Engineer: The target is glucosamine 6-phosphate N-acetyltransferase from an arthropod: MKSCPGHYYVTVIEDTDKGEIIGSATLACELKFIRGCAKRGRLEDVVVNNEYRGKQLGKLIVSTITLLAKQVGCYKIGLDCKDEMKPFYSSIGYGSEQGNDNTMIIRF

The starting antibody Fv is: VH: EVQLVQSGAEVKKPGDSLKISCKGSGYTSLFNRDGWVRQKPGKGLEWMGIIYPFIDITRYSPSSLGQVSISVDKSISTAYLQWSSLKASDTAMYYCARIEDPPDTGYVRFPFKYWGQGTLVTVSS VL: QSVLTQPPSVSAAPGQKVTISCSGSNSKFAKLPVSWYQQLPETAPKLLIYENNKRPSGIPDRFSGSKSGTSATLGITGLQTGDEADYYCGTHDYNTAYTVFGTGTKVTVL

Co-folded model of the target and the binder:
Amino acid sequence: MKSCPGHYYVTVIEDTDKGEIIGSATLACELKFIRGCAKRGRLEDVVVNNEYRGKQLGKLIVSTITLLAKQVGCYKIGLDCKDEMKPFYSSIGYGSEQGNDNTMIIRF
Amino acid sequence: EVQLVQSGAEVKKPGDSLKISCKGSGYTSLFNRDGWVRQKPGKGLEWMGIIYPFIDITRYSPSSLGQVSISVDKSISTAYLQWSSLKASDTAMYYCARIEDPPDTGYVRFPFKYWGQGTLVTVSS
Amino acid sequence: QSVLTQPPSVSAAPGQKVTISCSGSNSKFAKLPVSWYQQLPETAPKLLIYENNKRPSGIPDRFSGSKSGTSATLGITGLQTGDEADYYCGTHDYNTAYTVFGTGTKVTVL
């Protein structure tokens, strides 16, 4: 049996003068057997260098990876965030799904 | 100076199609969001929807979903509001409005800072 | 959906103060930012206040905003004949991505 691990797309922003990575985010894609093997995306691990905050880097990274998810055929993209970050993600176009916006966990 | 200039007034009949426009000029951020707001005669402001042009995602109010289409042509900085079949109840003033992020700070929390002059749409038999 | 209720009208003499309330029926309103818009007769709306109490450049400080719980207030001091207009509150629900405007308040200068 050949495994097909999830597709991961890492987007980075580099300061080309210094050769340093100043921001990154990951798109994790799952294949779902909904007619035609549709993809479901997750936005993970958004990181922006604190010295570069206020230059819209977070918005650029998240928006770019959101567009990437759309272009690679994801039927949706989701994320988890702290309540204080809701206005930020909402400014990009994220929102809750009615009836499907609960998170349930078991800690071990 | 951001300016939003809307297309001219329209007089239509029930069943007609219509596409009205809102052209932006001046400073424009990649992350601008353009909304449409209607005001029926003698009534208040009613939000219809908003578009996020960078990712091409549109959000509609419940009353507008399935009734109109919001789109943008980024190459000419123009947003559109479109009906396939007008009703007499669509008679209203239609404003476009923009949320524009400051170029140096990230985002603002959804104030419509810039407004077009309005497009009067009259639908009568 | 959410309803933002405003008084239909308020009035005062020139130089006086008026206040306009904006009340949300949804408990989420307490955590949402409120903006205020002025619509002069036969003109497009104009932003007066954003994020509850911040003024854009060019808005005089006689316009003020505040918010407590599920209620927000616009204050206008030093009332002038040019302030006669309709005033709307507005908010954005970060979960649904909907924007909602209030029912509107007509300010009359006596």

Where does it sit?

Analyst: Across two helical stretches of the target, L57 to K70 and K86 to I92, and the loops R53 to Q56 and G93 to S96. Numbering is sequential along each chain. All structures and outcomes here are model predictions, plausible but never measured.

Engineer: Round one is heavy-chain R33K/D101P/F110D. R33 rests on target S91 near the like-charged K59, D101 salt-bridges K59, and F110 packs against S90 and S91. Is this predicted to bind better?

Analyst: No, worse. K33 hydrogen-bonds to the S91 backbone, but P101 and D110 only graze the target. Losing the salt bridge and aromatic packing probably outweighs that bond, though their effects can't be separated.

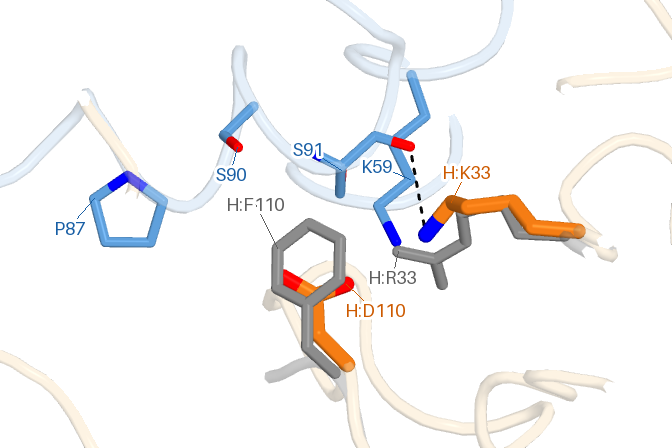
Heavy-chain F110D and R33K near target K59, S90 and S91, with old side chains gray, new ones orange and target residues blue. The close-ups each come from a single predicted structure, whose polar contacts are dashed; the text counts only contacts that most of the models share.

Engineer: Heavy-chain F31, in CDR-H1, lies against target Q56, K59 and L60. What would you anticipate from F31P?

Analyst: A steep predicted decline, with no reliable pose. Proline probably cannot cover that patch as the ring does, and may distort the loop.

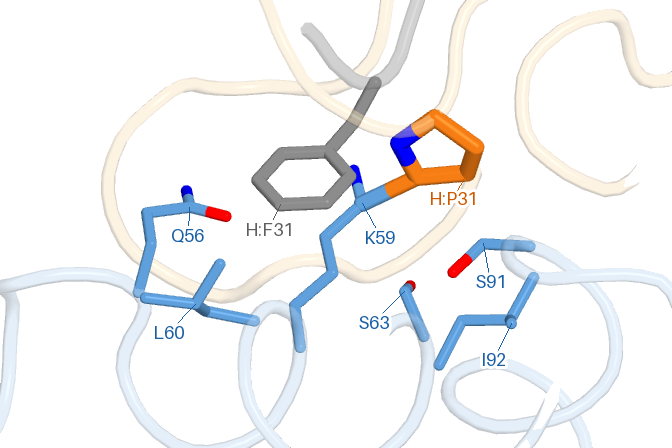
Heavy-chain F31P with target Q56, K59 and L60.

Engineer: In the heavy chain, F54 contacts target S63 and G106 brushes K59. True or false: F31P/F54Y/G106P would boost affinity.

Analyst: False; predicted affinity falls sharply, and the pose is uncertain. F31P does that alone, so we learn little about the other substitutions.

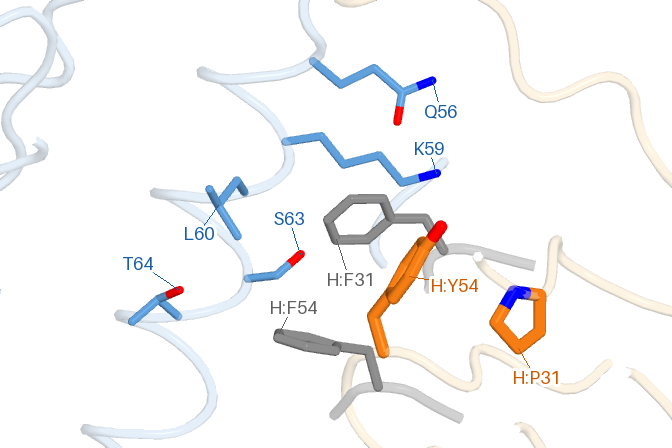
Heavy-chain F54Y and F31P with target Q56, K59, L60 and S63.

Engineer: Light-chain N95, in CDR-L3, hydrogen-bonds to target K86 and S96. Would ordering N95T give me a better binder?

Analyst: No, a predicted equivalent. Threonine keeps the backbone-to-backbone bond with S96 and packs there, perhaps offsetting the other bonds it loses.

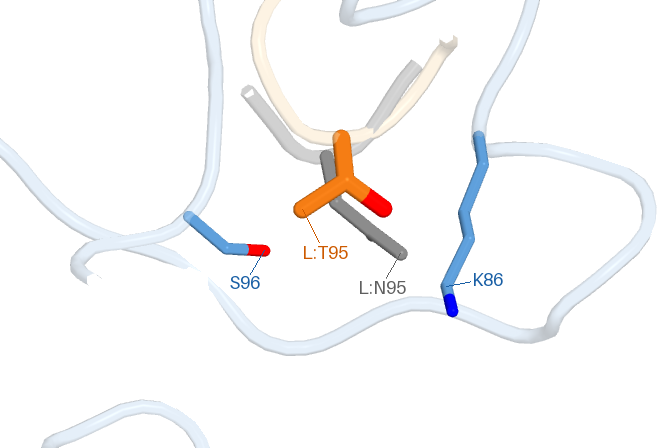
Light-chain N95T with target K86 and S96.

Engineer: Heavy-chain D101L/D104N/F110I changes the partner of target K59, a residue grazing G54, and the ring on S90 and S91. Is the complex more or less stable?

Analyst: Much less stable in the model, with no dependable pose. As in round one, D101 and F110 go together, suggesting that at least one matters.

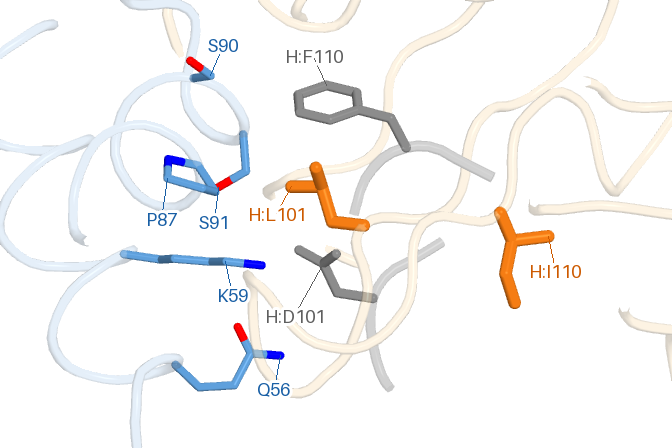
Heavy-chain D101L and F110I with target K59, S90 and S91.

Engineer: Heavy-chain R109, in CDR-H3, just reaches target P87. Is R109K predicted to be the better binder?

Analyst: No, comparable. Lysine makes no lasting contact, but it keeps the charge, and there was probably little to lose.

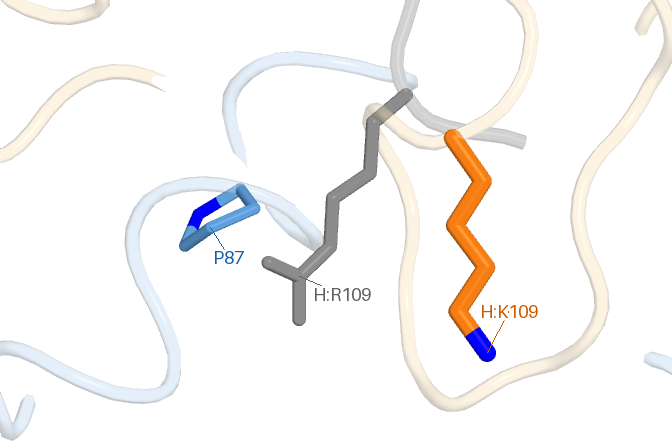
Heavy-chain R109K with target P87.

Engineer: What about heavy-chain F31G/D101K with light-chain H92L? The first two both contact target K59, and H92 hydrogen-bonds to S90.

Analyst: Expect a large decline, with no trustworthy pose. Removing the ring, putting a positive charge by K59 and losing the hydrogen bond could each contribute.

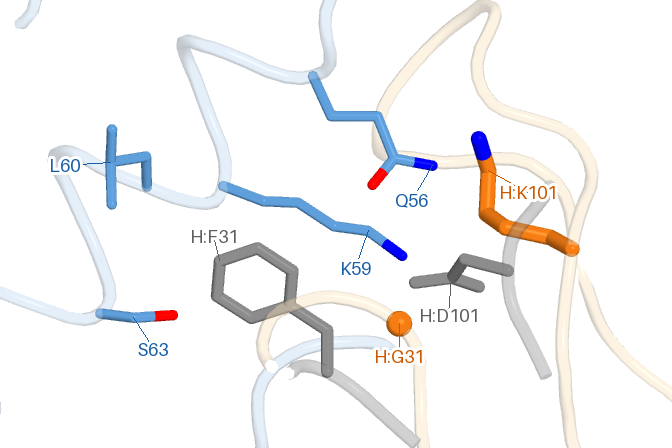
Heavy-chain F31G and D101K with target Q56, K59 and L60.

Engineer: True or false: heavy-chain G106Q, replacing the glycine that brushes target K59, would raise affinity.

Analyst: False; predicted affinity stays level. Glutamine only skims R53, K59 and F88, so there seems to be room for a side chain, but this one finds no firm partner.

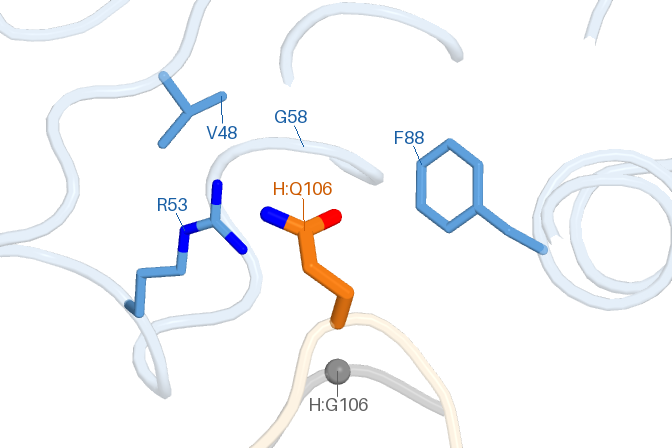
Heavy-chain G106Q with target R53 and F88, the old binder overlaid on the new pose.

Engineer: Heavy-chain Y107 packs against target P87 and F88. Would Y107E give me a better binder?

Analyst: Yes, by prediction, and it becomes the incumbent. Glutamate gives up that packing and only grazes K59. Meanwhile heavy-chain V108 settles on S91, and heavy-chain R33 no longer crowds K59. A better charge balance is plausible, though no new salt bridge appears.

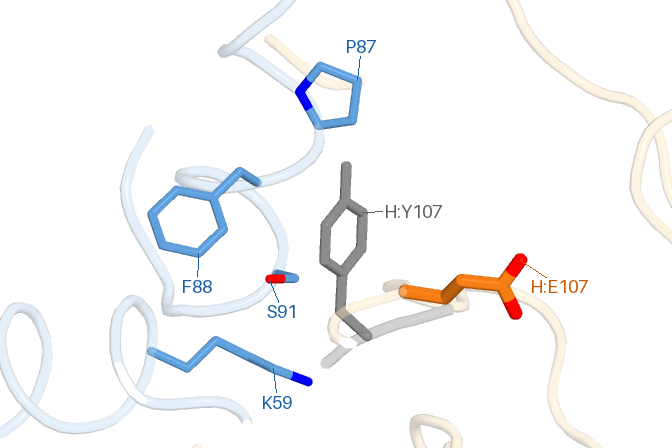
Heavy-chain Y107E with target K59, P87 and F88.

Engineer: Light-chain D93 has only a glancing contact with target S90. Would D93N make the incumbent's complex more or less stable?

Analyst: About equally stable in the model. Asparagine holds no consistent contact, so this charge appears unimportant.

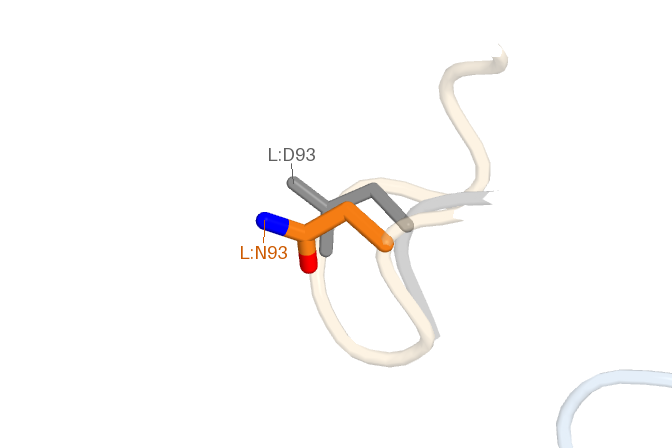
Close-up of light-chain D93N, with no target residue near enough to draw.

Engineer: Take heavy-chain I55T/K113Q with light-chain A97V. I55 packs against target S63 and T66, and its backbone bonds to K70. K113 makes no regular contact, and A97 skims target S90 and Y94. Is this predicted to bind better?

Analyst: Yes, and all three carry forward. T55 keeps those contacts, Q113 stays clear, and V97 now packs against S90 and G93. Valine may fill a gap, and threonine may suit its hydroxyl-bearing neighbours, but no substitution can be credited alone.

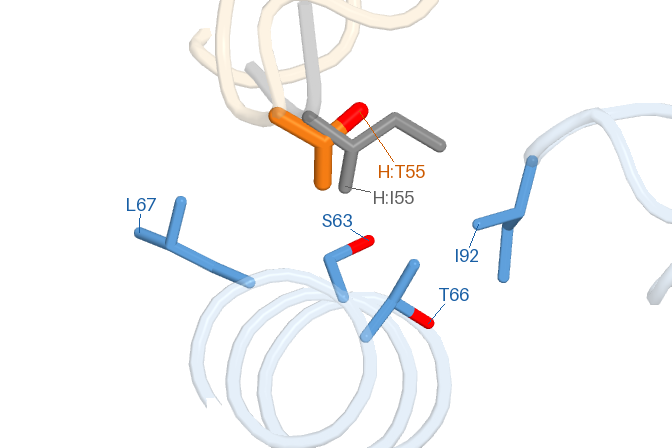
Heavy-chain I55T with target S63, T66, L67 and I92.

Engineer: With light-chain V97 on target S90 and G93, what would you anticipate from V97I?

Analyst: Essentially no predicted change, so valine stays. Isoleucine covers the same residues, and heavy-chain Y52 regains a bond to the S90 backbone. The extra carbon apparently adds little.

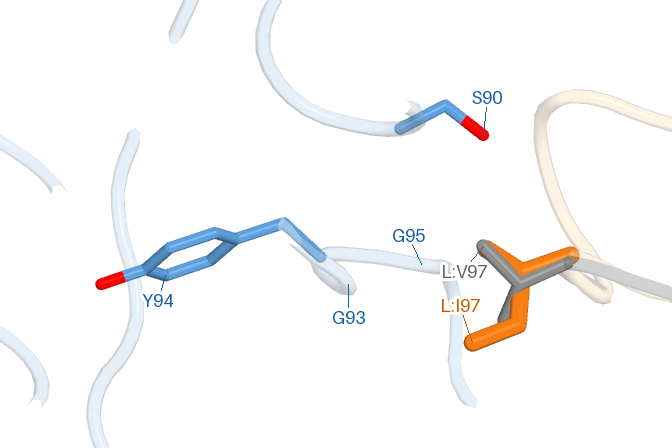
Light-chain V97I with target S90, G93, Y94 and G95.

Engineer: Heavy-chain Y52, in CDR-H2, lies over target S91, I92 and G93. True or false: Y52N would boost affinity.

Analyst: False; predicted affinity drops. Asparagine hardly reaches S91 and I92, and heavy-chain T55 loses its packing on T66. The ring's broad surface is probably what this spot needs.

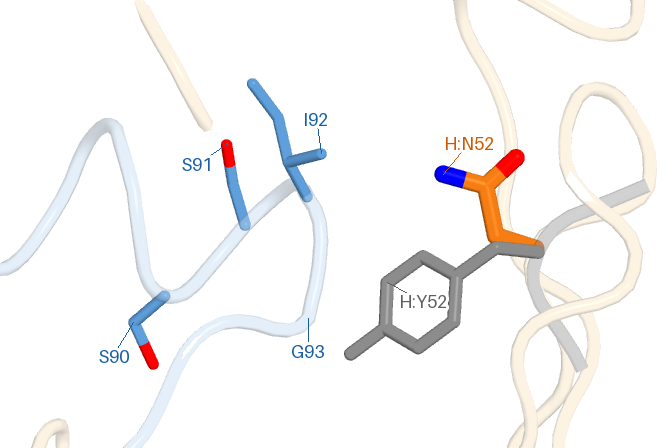
Heavy-chain Y52N with target S91, I92 and G93.

Engineer: In the incumbent, heavy-chain G106 grazes target G54. Would ordering G106D give me a better binder?

Analyst: Yes, a better one is predicted, and it takes over. Aspartate packs against G54 and hydrogen-bonds to the backbone of G54, K55 and Q56. Its short carboxylate probably fits the loop's NH groups in a way the longer, neutral glutamine does not, although that comparison spans different incumbents.

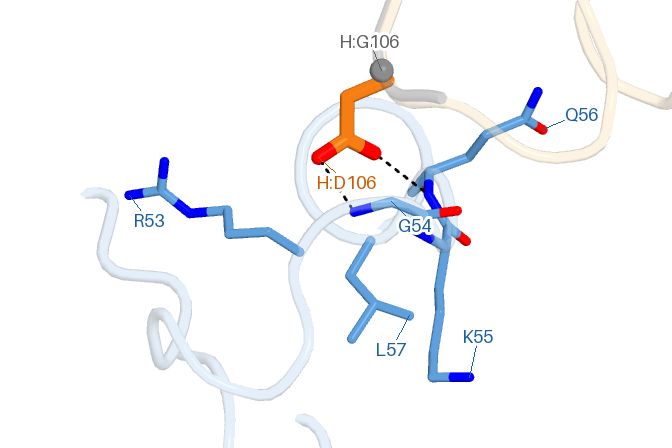
Heavy-chain G106D with target G54, K55 and Q56.

Engineer: Which design comes out best overall?

Analyst: That one, combining heavy-chain I55T/G106D/Y107E/K113Q with light-chain A97V. It has a confident modelled interface and is predicted to bind far better than the start: VH: EVQLVQSGAEVKKPGDSLKISCKGSGYTSLFNRDGWVRQKPGKGLEWMGIIYPFTDITRYSPSSLGQVSISVDKSISTAYLQWSSLKASDTAMYYCARIEDPPDTDEVRFPFQYWGQGTLVTVSS VL: QSVLTQPPSVSAAPGQKVTISCSGSNSKFAKLPVSWYQQLPETAPKLLIYENNKRPSGIPDRFSGSKSGTSATLGITGLQTGDEADYYCGTHDYNTVYTVFGTGTKVTVL

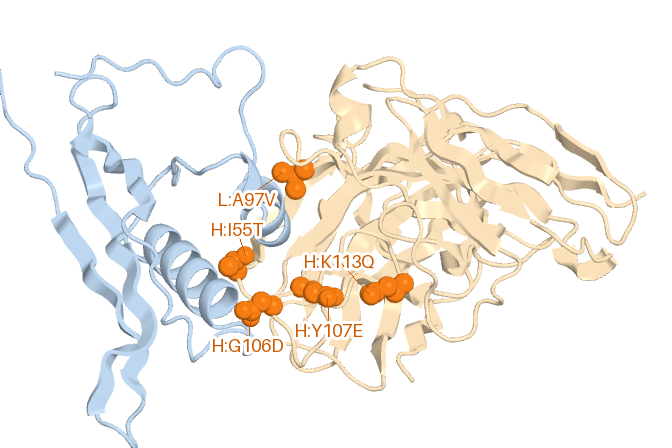
The final complex, target pale blue and binder pale orange, with changed side chains as orange spheres.

Engineer: So what does this target want?

Analyst: The predictions favor acidic CDR-H3 residues toward its basic R53 to K59 stretch: heavy-chain D106 for the loop backbone, D101 for K59, and E107 nearby. They favor heavy-chain aromatics too, with F31 on target Q56, K59 and L60, Y52 on I92 and G93, and F110 on P87, S90 and S91. Support for D101 and F110 comes only from combined substitutions.

Around that core, heavy-chain T55 holds target K70 through its backbone, and light-chain H92, Y94 and N95 engage the K86 to S96 stretch. Valine or isoleucine serves at light-chain 97. Conservative swaps at heavy-chain 109 or light-chain 93 and 95 offer little. The predictions argue against proline at heavy-chain 31, shrinking Y52, replacing D101 and F110 together, and probably adding positive charge beside target K59.